Side-chain chemistry of a nanobody against ribosomal protein uL29

A surface rich in charged and polar side chains is awkward to bind, because each group taken out of water needs a new partner, and there is little hydrocarbon to bury in compensation. This is the problem posed by a mostly helical site on large ribosomal subunit protein uL29 from an Armatimonadota bacterium. All structures and outcomes described here are computed from models of the interface, and none is measured.

Target sequence: MSNKSIRALREKSDVELEQALQSAREALYRHRSDQALRRLEDPNAISKRRKEIARILTLQRERQLAKEQS

Starting nanobody sequence: QVQLVESGGGLVQAGGSLRLSCAASGRTSSLYYMAWFRQAPGKEREFVAAVDSYGGTYYADSVKGRFTISRDNAKNTVFLQMNSLKPEDTAVYYCAASSSVIGPRAREYYDYWGQGTQVTVSS

Predicted starting complex, target first:
Amino acid sequence: MSNKSIRALREKSDVELEQALQSAREALYRHRSDQALRRLEDPNAISKRRKEIARILTLQRERQLAKEQS
Amino acid sequence: QVQLVESGGGLVQAGGSLRLSCAASGRTSSLYYMAWFRQAPGKEREFVAAVDSYGGTYYADSVKGRFTISRDNAKNTVFLQMNSLKPEDTAVYYCAASSSVIGPRAREYYDYWGQGTQVTVSS
């Protein structure tokens, strides 16, 4: 992901991050269903959503640790 | 496969209003953002406004307070109400859609684009 991508995620509120996480998980599920039915046109869609989910989870963990240390 | 079709463009005098529509069809269930971008002659395509699947809205500073984005969830249709139009709003307006949750403003995360609709604001 680019520096712009990382910056955009960090600008999201805690509520926005949770909403984005839920939406990314739902999209990942649908991409996997489409792949199983040979309907998935973007061969990188699953990888893209997995990377987005991982970055959101890392950011949420960072924020939680920062709150616990203050 | 998602197809986007814009409508509502035209010629309007400065100070006037226009309402753009964008209808999405196809496999729309994984879309997170729907957005409007615009491109004036000799300029790069720039972000105008976006709405996420939870109803959150985002605007470029140059249009905030004048433009309103809204979404009809039942029909996968997005609207852009443009009020107090200025000659510098003259551009081709493009509808875009994305499954990415990264950010509404970066055009590289939008997977689907419409053909564009011309908006011309005369002085």

Residues are numbered sequentially along each chain, without an antibody numbering scheme. Mutations are always in the nanobody, and each mutant is compared with the template, the best design up to that point.

R27Y+S30E, in CDR1, leaves computed binding about level. Y27 hydrogen-bonds to target D34, where R27 lay against the like-charged target R39. Position 30 trades contact with target A27 for a hydrogen bond to target H31, but its new carboxylate sits near that of D34. One repulsion may simply replace another, and the template is unchanged.

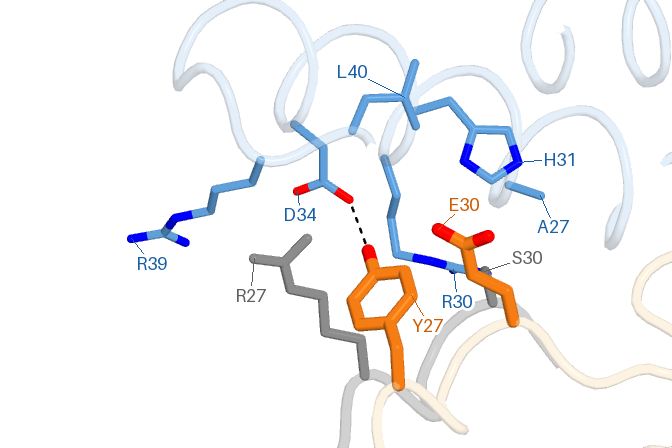
R27Y+S30E near target H31, D34 and R39, with old side chains gray, new ones orange and target residues blue. Throughout, dashed lines are the polar contacts of just the one model drawn; some don't hold up in repeat predictions, and the text doesn't count them.

With A106Q, in CDR3, computed binding goes up. The alanine has no steady partner and the glutamine only grazes target A8, while nanobody Y109 gains a hydrogen bond to target S2. So little direct contact hardly explains the gain, which may come through the positioning of the loop. This mutant becomes the template.

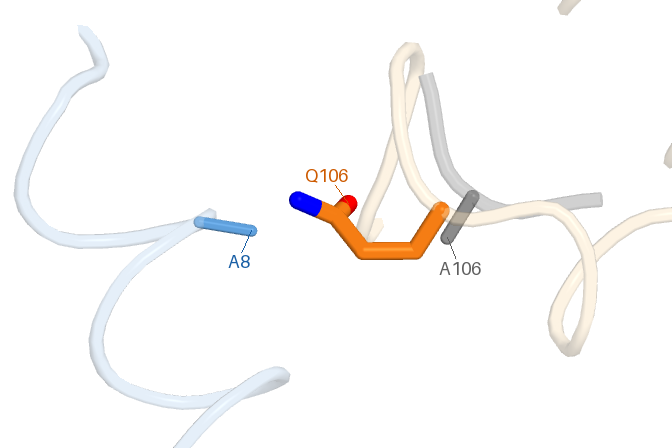
A106Q beside target A8.

S99F, also in CDR3, is predicted to be highly advantageous. The serine only brushes target R49 and E52, whereas the phenylalanine rests against target H31, a ring well suited to an aromatic neighbour. Nanobody V101 gains a backbone hydrogen bond to target E52, though nanobody S29 loses one to target R30. The larger side chain probably fills unused space and steadies the loop. F99 is carried forward.

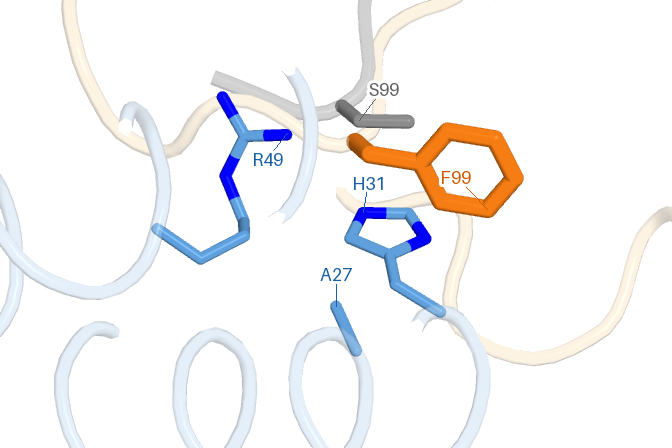
S99F with target A27, H31 and R49.

Computed binding falls steeply with S29W+S100L. In the template, S29 of CDR1 skims target R30 and S100 of CDR3 hydrogen-bonds to target E52. The mutant cannot be placed reliably, so its contacts are unknown. Leucine lacks the hydroxyl and tryptophan adds much bulk, but either could be responsible, and neither is kept.

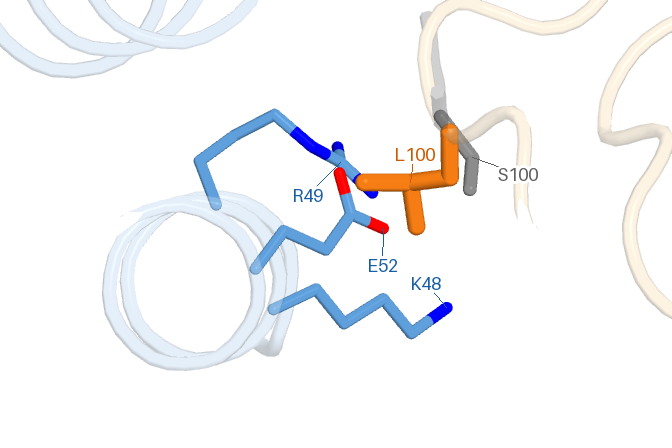
S100L overlaid on the template's pose, near target K48, R49 and E52.

Y32S+Y112R is predicted to be severely damaging. In CDR1, Y32 covers target A20 and S23, whereas serine scarcely reaches S23. In CDR3, R112 turns a marginal contact with target E41 into a salt bridge. Lost aromatic packing plausibly outweighs this and small gains elsewhere, although the mutations are not separated. The template stays.

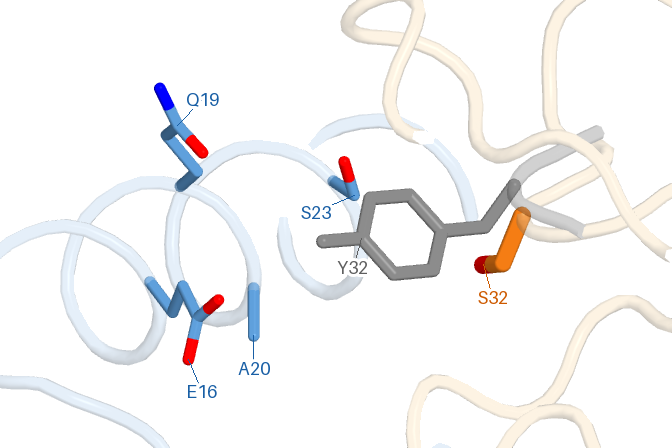
Y32S facing target Q19, A20 and S23.

For G56N+D111E, computed binding rises. In CDR2, asparagine supplies a hydrogen bond to target Q19 where glycine has no lasting contact, and nearby nanobody Y58 gains one to target E16. In CDR3, E111 remains near the like-charged target D42, but the longer side chain forms a salt bridge with target R49. Either mutation may account for the gain, and both enter the template.

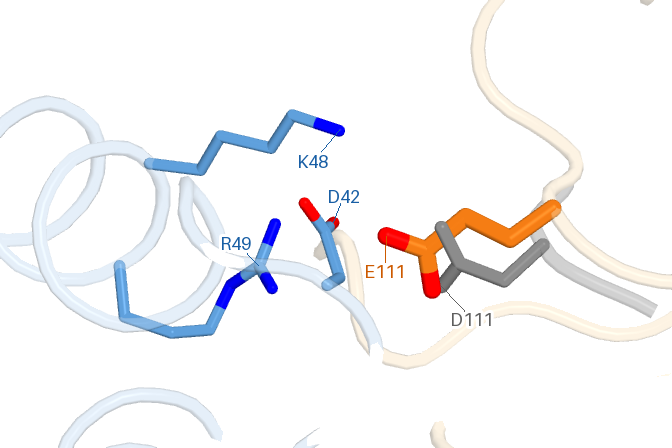
D111E among target D42, K48 and R49.

The CDR3 mutation I102V is predicted to be tolerated, with no clear change. Valine retains isoleucine's contacts with target S5 and E52 but loses target L9, while nanobody V101 picks up target A24. A slightly smaller branched hydrocarbon seems sufficient here, but the template keeps I102.

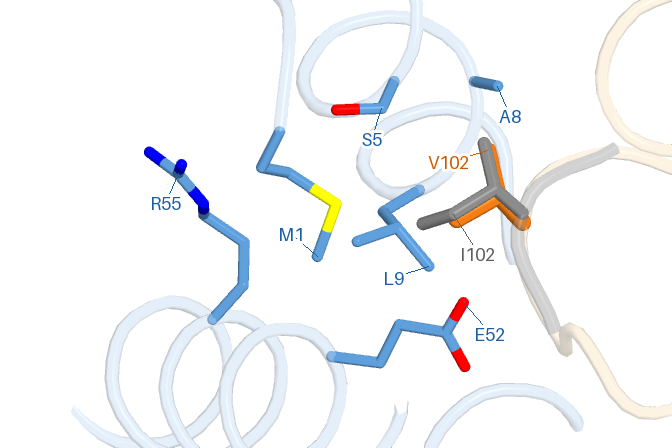
I102V near target S5, L9 and E52.

S30Q+I102Y lowers computed binding. Q30 adds target E26 to the existing contact with target A27, and Y102 keeps isoleucine's partners while hydrogen-bonding to target R55. Elsewhere, nanobody V101 loses its backbone bond to target E52, nanobody S29 leaves target R30, and nanobody Y109 switches its hydrogen bond from target S2 to S5. Despite a new salt bridge from nanobody E111 to target K48, the added bulk may unsettle the loops. The pair is discarded.

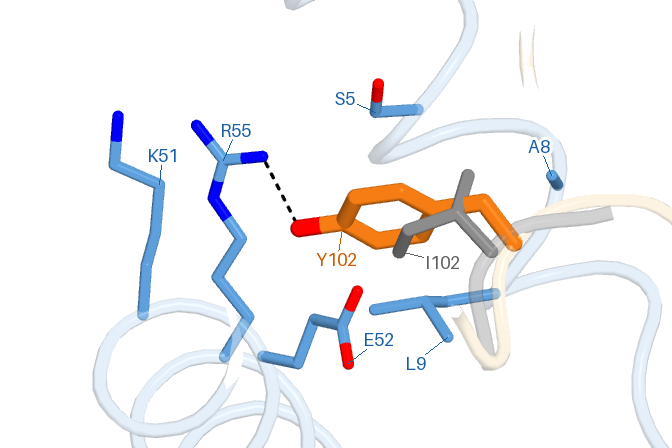
I102Y with target S5, L9, E52 and R55.

N56I+G103N is likewise predicted to be damaging. I56 lies against target E16 and gives up the hydrogen bond to target Q19, and nanobody Y58 loses its bond to E16. In CDR3, N103 contacts target A8 more fully than glycine does, and new hydrogen bonds form to target S5, but nanobody E108 loses its salt bridge with target K4. Hydrocarbon is probably a poor substitute for the CDR2 amide, though either mutation could matter. The template is retained.

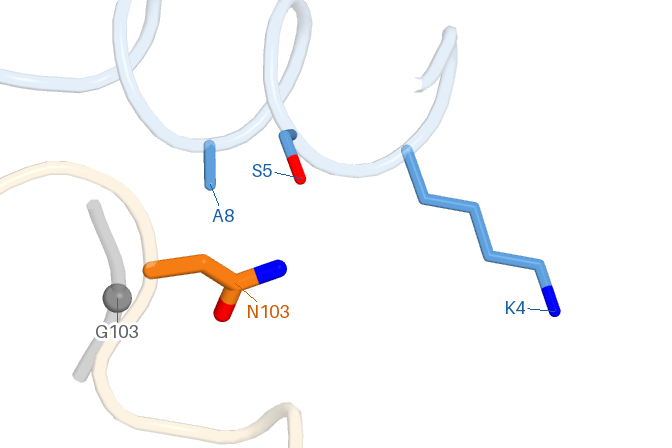
G103N beside target K4, S5 and A8.

With N56I+I102S, computed binding drops sharply, and no dependable model of the complex emerges. The mutations remove the amide that bonds to target Q19 and the hydrocarbon that meets target S5, L9 and E52. The steeper fall than in the preceding mutant suggests a need for nonpolar bulk at 102, without isolating it. Neither is adopted.

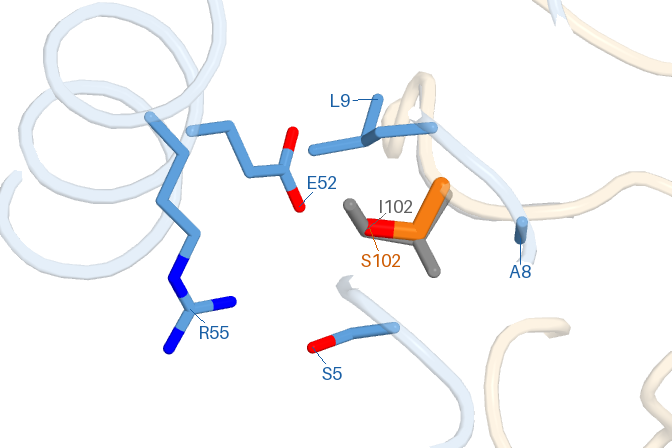
I102S overlaid on the template's pose, near target S5, L9 and E52.

The prediction for F99V+S100Y is a large loss of binding. V99 makes a backbone hydrogen bond to target R49 but abandons target H31. Y100 spreads over target K48, R49 and E52 without the serine's hydrogen bond to E52. Nanobody Q1 and S29 also lose contact with target E41 and R30, respectively, suggesting a shifted fit. The template stands.

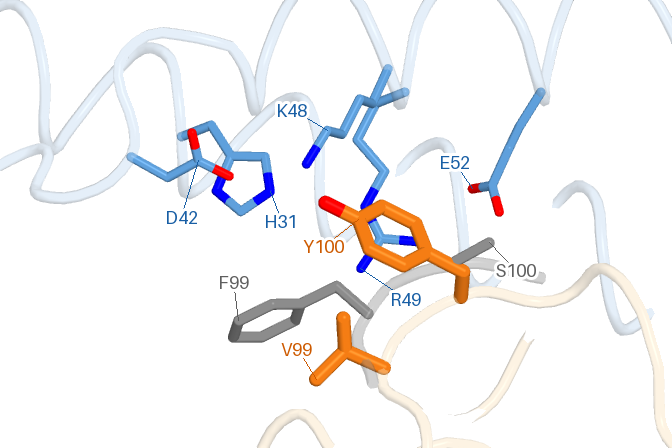
F99V+S100Y with target H31, K48, R49 and E52.

Computed binding goes down with Y33L in CDR1. Tyrosine hydrogen-bonds to target K12, whereas leucine finds no stable partner, and the salt bridge from nanobody E108 to target K4 also disappears. The position appears to need tyrosine's reach and polar tip, so Y33 remains.

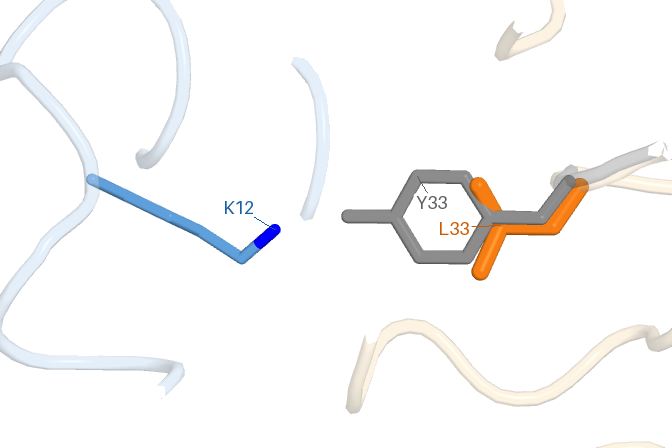
Y33L opposite target K12.

V101I+G103P is predicted to be very damaging. I101 adds hydrophobic contact with target L9 and I56, yet lacks valine's backbone hydrogen bonds to target K12 and E52. P103 settles against target A8, which glycine only skims. A larger side chain or proline's rigid ring may pull the CDR3 backbone out of position, and both are rejected.

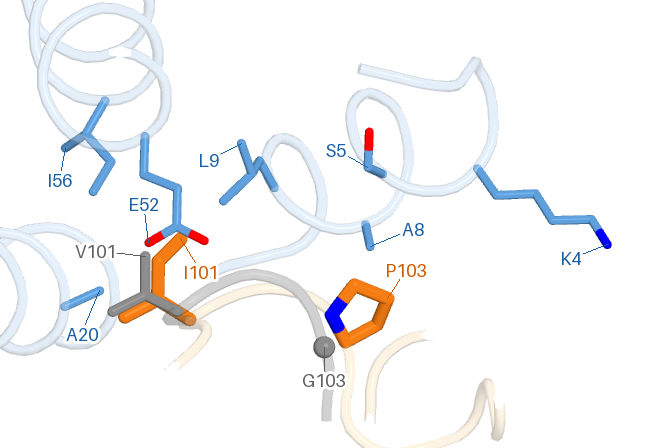
V101I+G103P near target A8, L9, E52 and I56.

The reversion F99S sends computed binding far down. Serine loses target H31 and only grazes target R49. Also gone are the backbone bond from nanobody V101 to target E52, the salt bridge from nanobody E111 to R49, and the contact of nanobody S30 with target A27. This single mutation supports the inference that F99 organizes its surroundings, and the template keeps it.

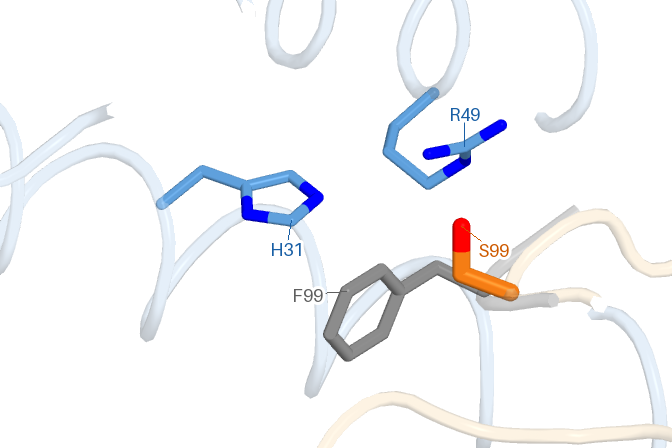
F99S with target H31 and R49.

Y54L, in CDR2, is predicted to be strongly damaging. Leucine still contacts target Q19, as tyrosine does, but nanobody N56 and Y58 lose their hydrogen bonds to target Q19 and E16, respectively. The flat ring probably holds CDR2 where these bonds can form. Y54 stays.

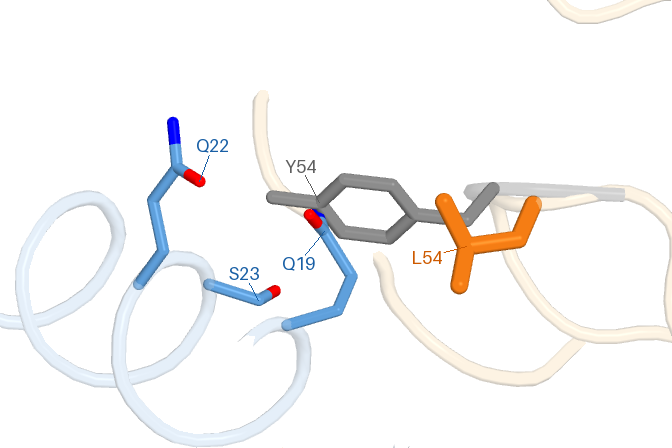
Y54L beside target Q19, Q22 and S23.

Y54A+S100Y brings a large fall in computed binding, and the mutant's placement is too uncertain to interpret. It removes both the ring against target Q19 and the small hydroxyl side chain bonded to target E52. This agrees with earlier losses involving these positions but cannot apportion the effect. The template is unchanged.

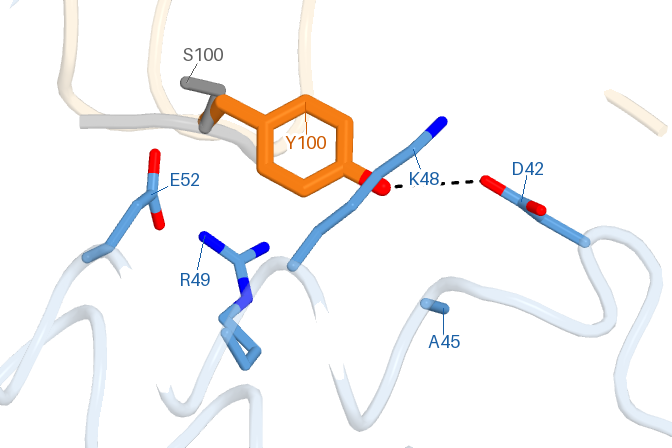
S100Y overlaid on the template's pose, near target K48, R49 and E52.

The best design overall carries G56N+S99F+A106Q+D111E. Its predicted binding is far better than that of the starting nanobody, and its interface is modelled with confidence.

Final nanobody sequence: QVQLVESGGGLVQAGGSLRLSCAASGRTSSLYYMAWFRQAPGKEREFVAAVDSYGNTYYADSVKGRFTISRDNAKNTVFLQMNSLKPEDTAVYYCAASFSVIGPRQREYYEYWGQGTQVTVSS

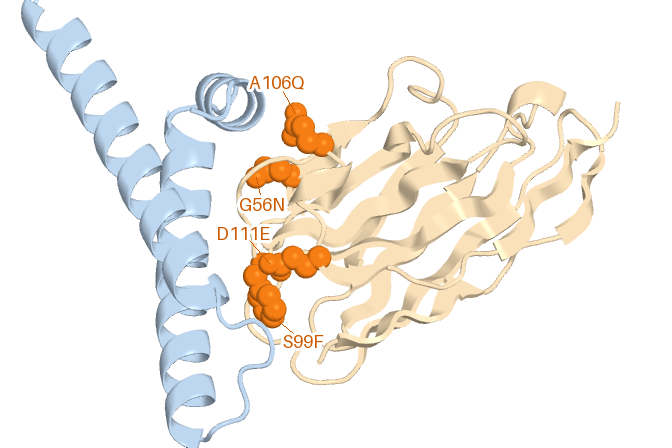
The final complex, with the target pale blue, the nanobody pale orange and side chains that differ from the start as orange spheres.

For this target, the predictions favor aromatic side chains at particular nanobody positions, supported by polar contacts. The clearest cases are F99 against target H31, Y54 against target Q19 and Y33 bonding to target K12, with less direct evidence for Y32 over target A20 and S23. In CDR3 they favor a small hydrogen-bonding residue at 100 for target E52, valine at 101 with its backbone bonded to target K12 and E52, and isoleucine or valine at 102. Q106 helps for unclear reasons, and the amide at 56 and longer acid at 111 are favored as a pair. The models argue against replacing these aromatics with smaller side chains and, from combined mutations only, against enlarging 100, 101 or 103 or making 56 hydrophobic. Added contacts do not appear to be worth the loss of existing packing and hydrogen bonds.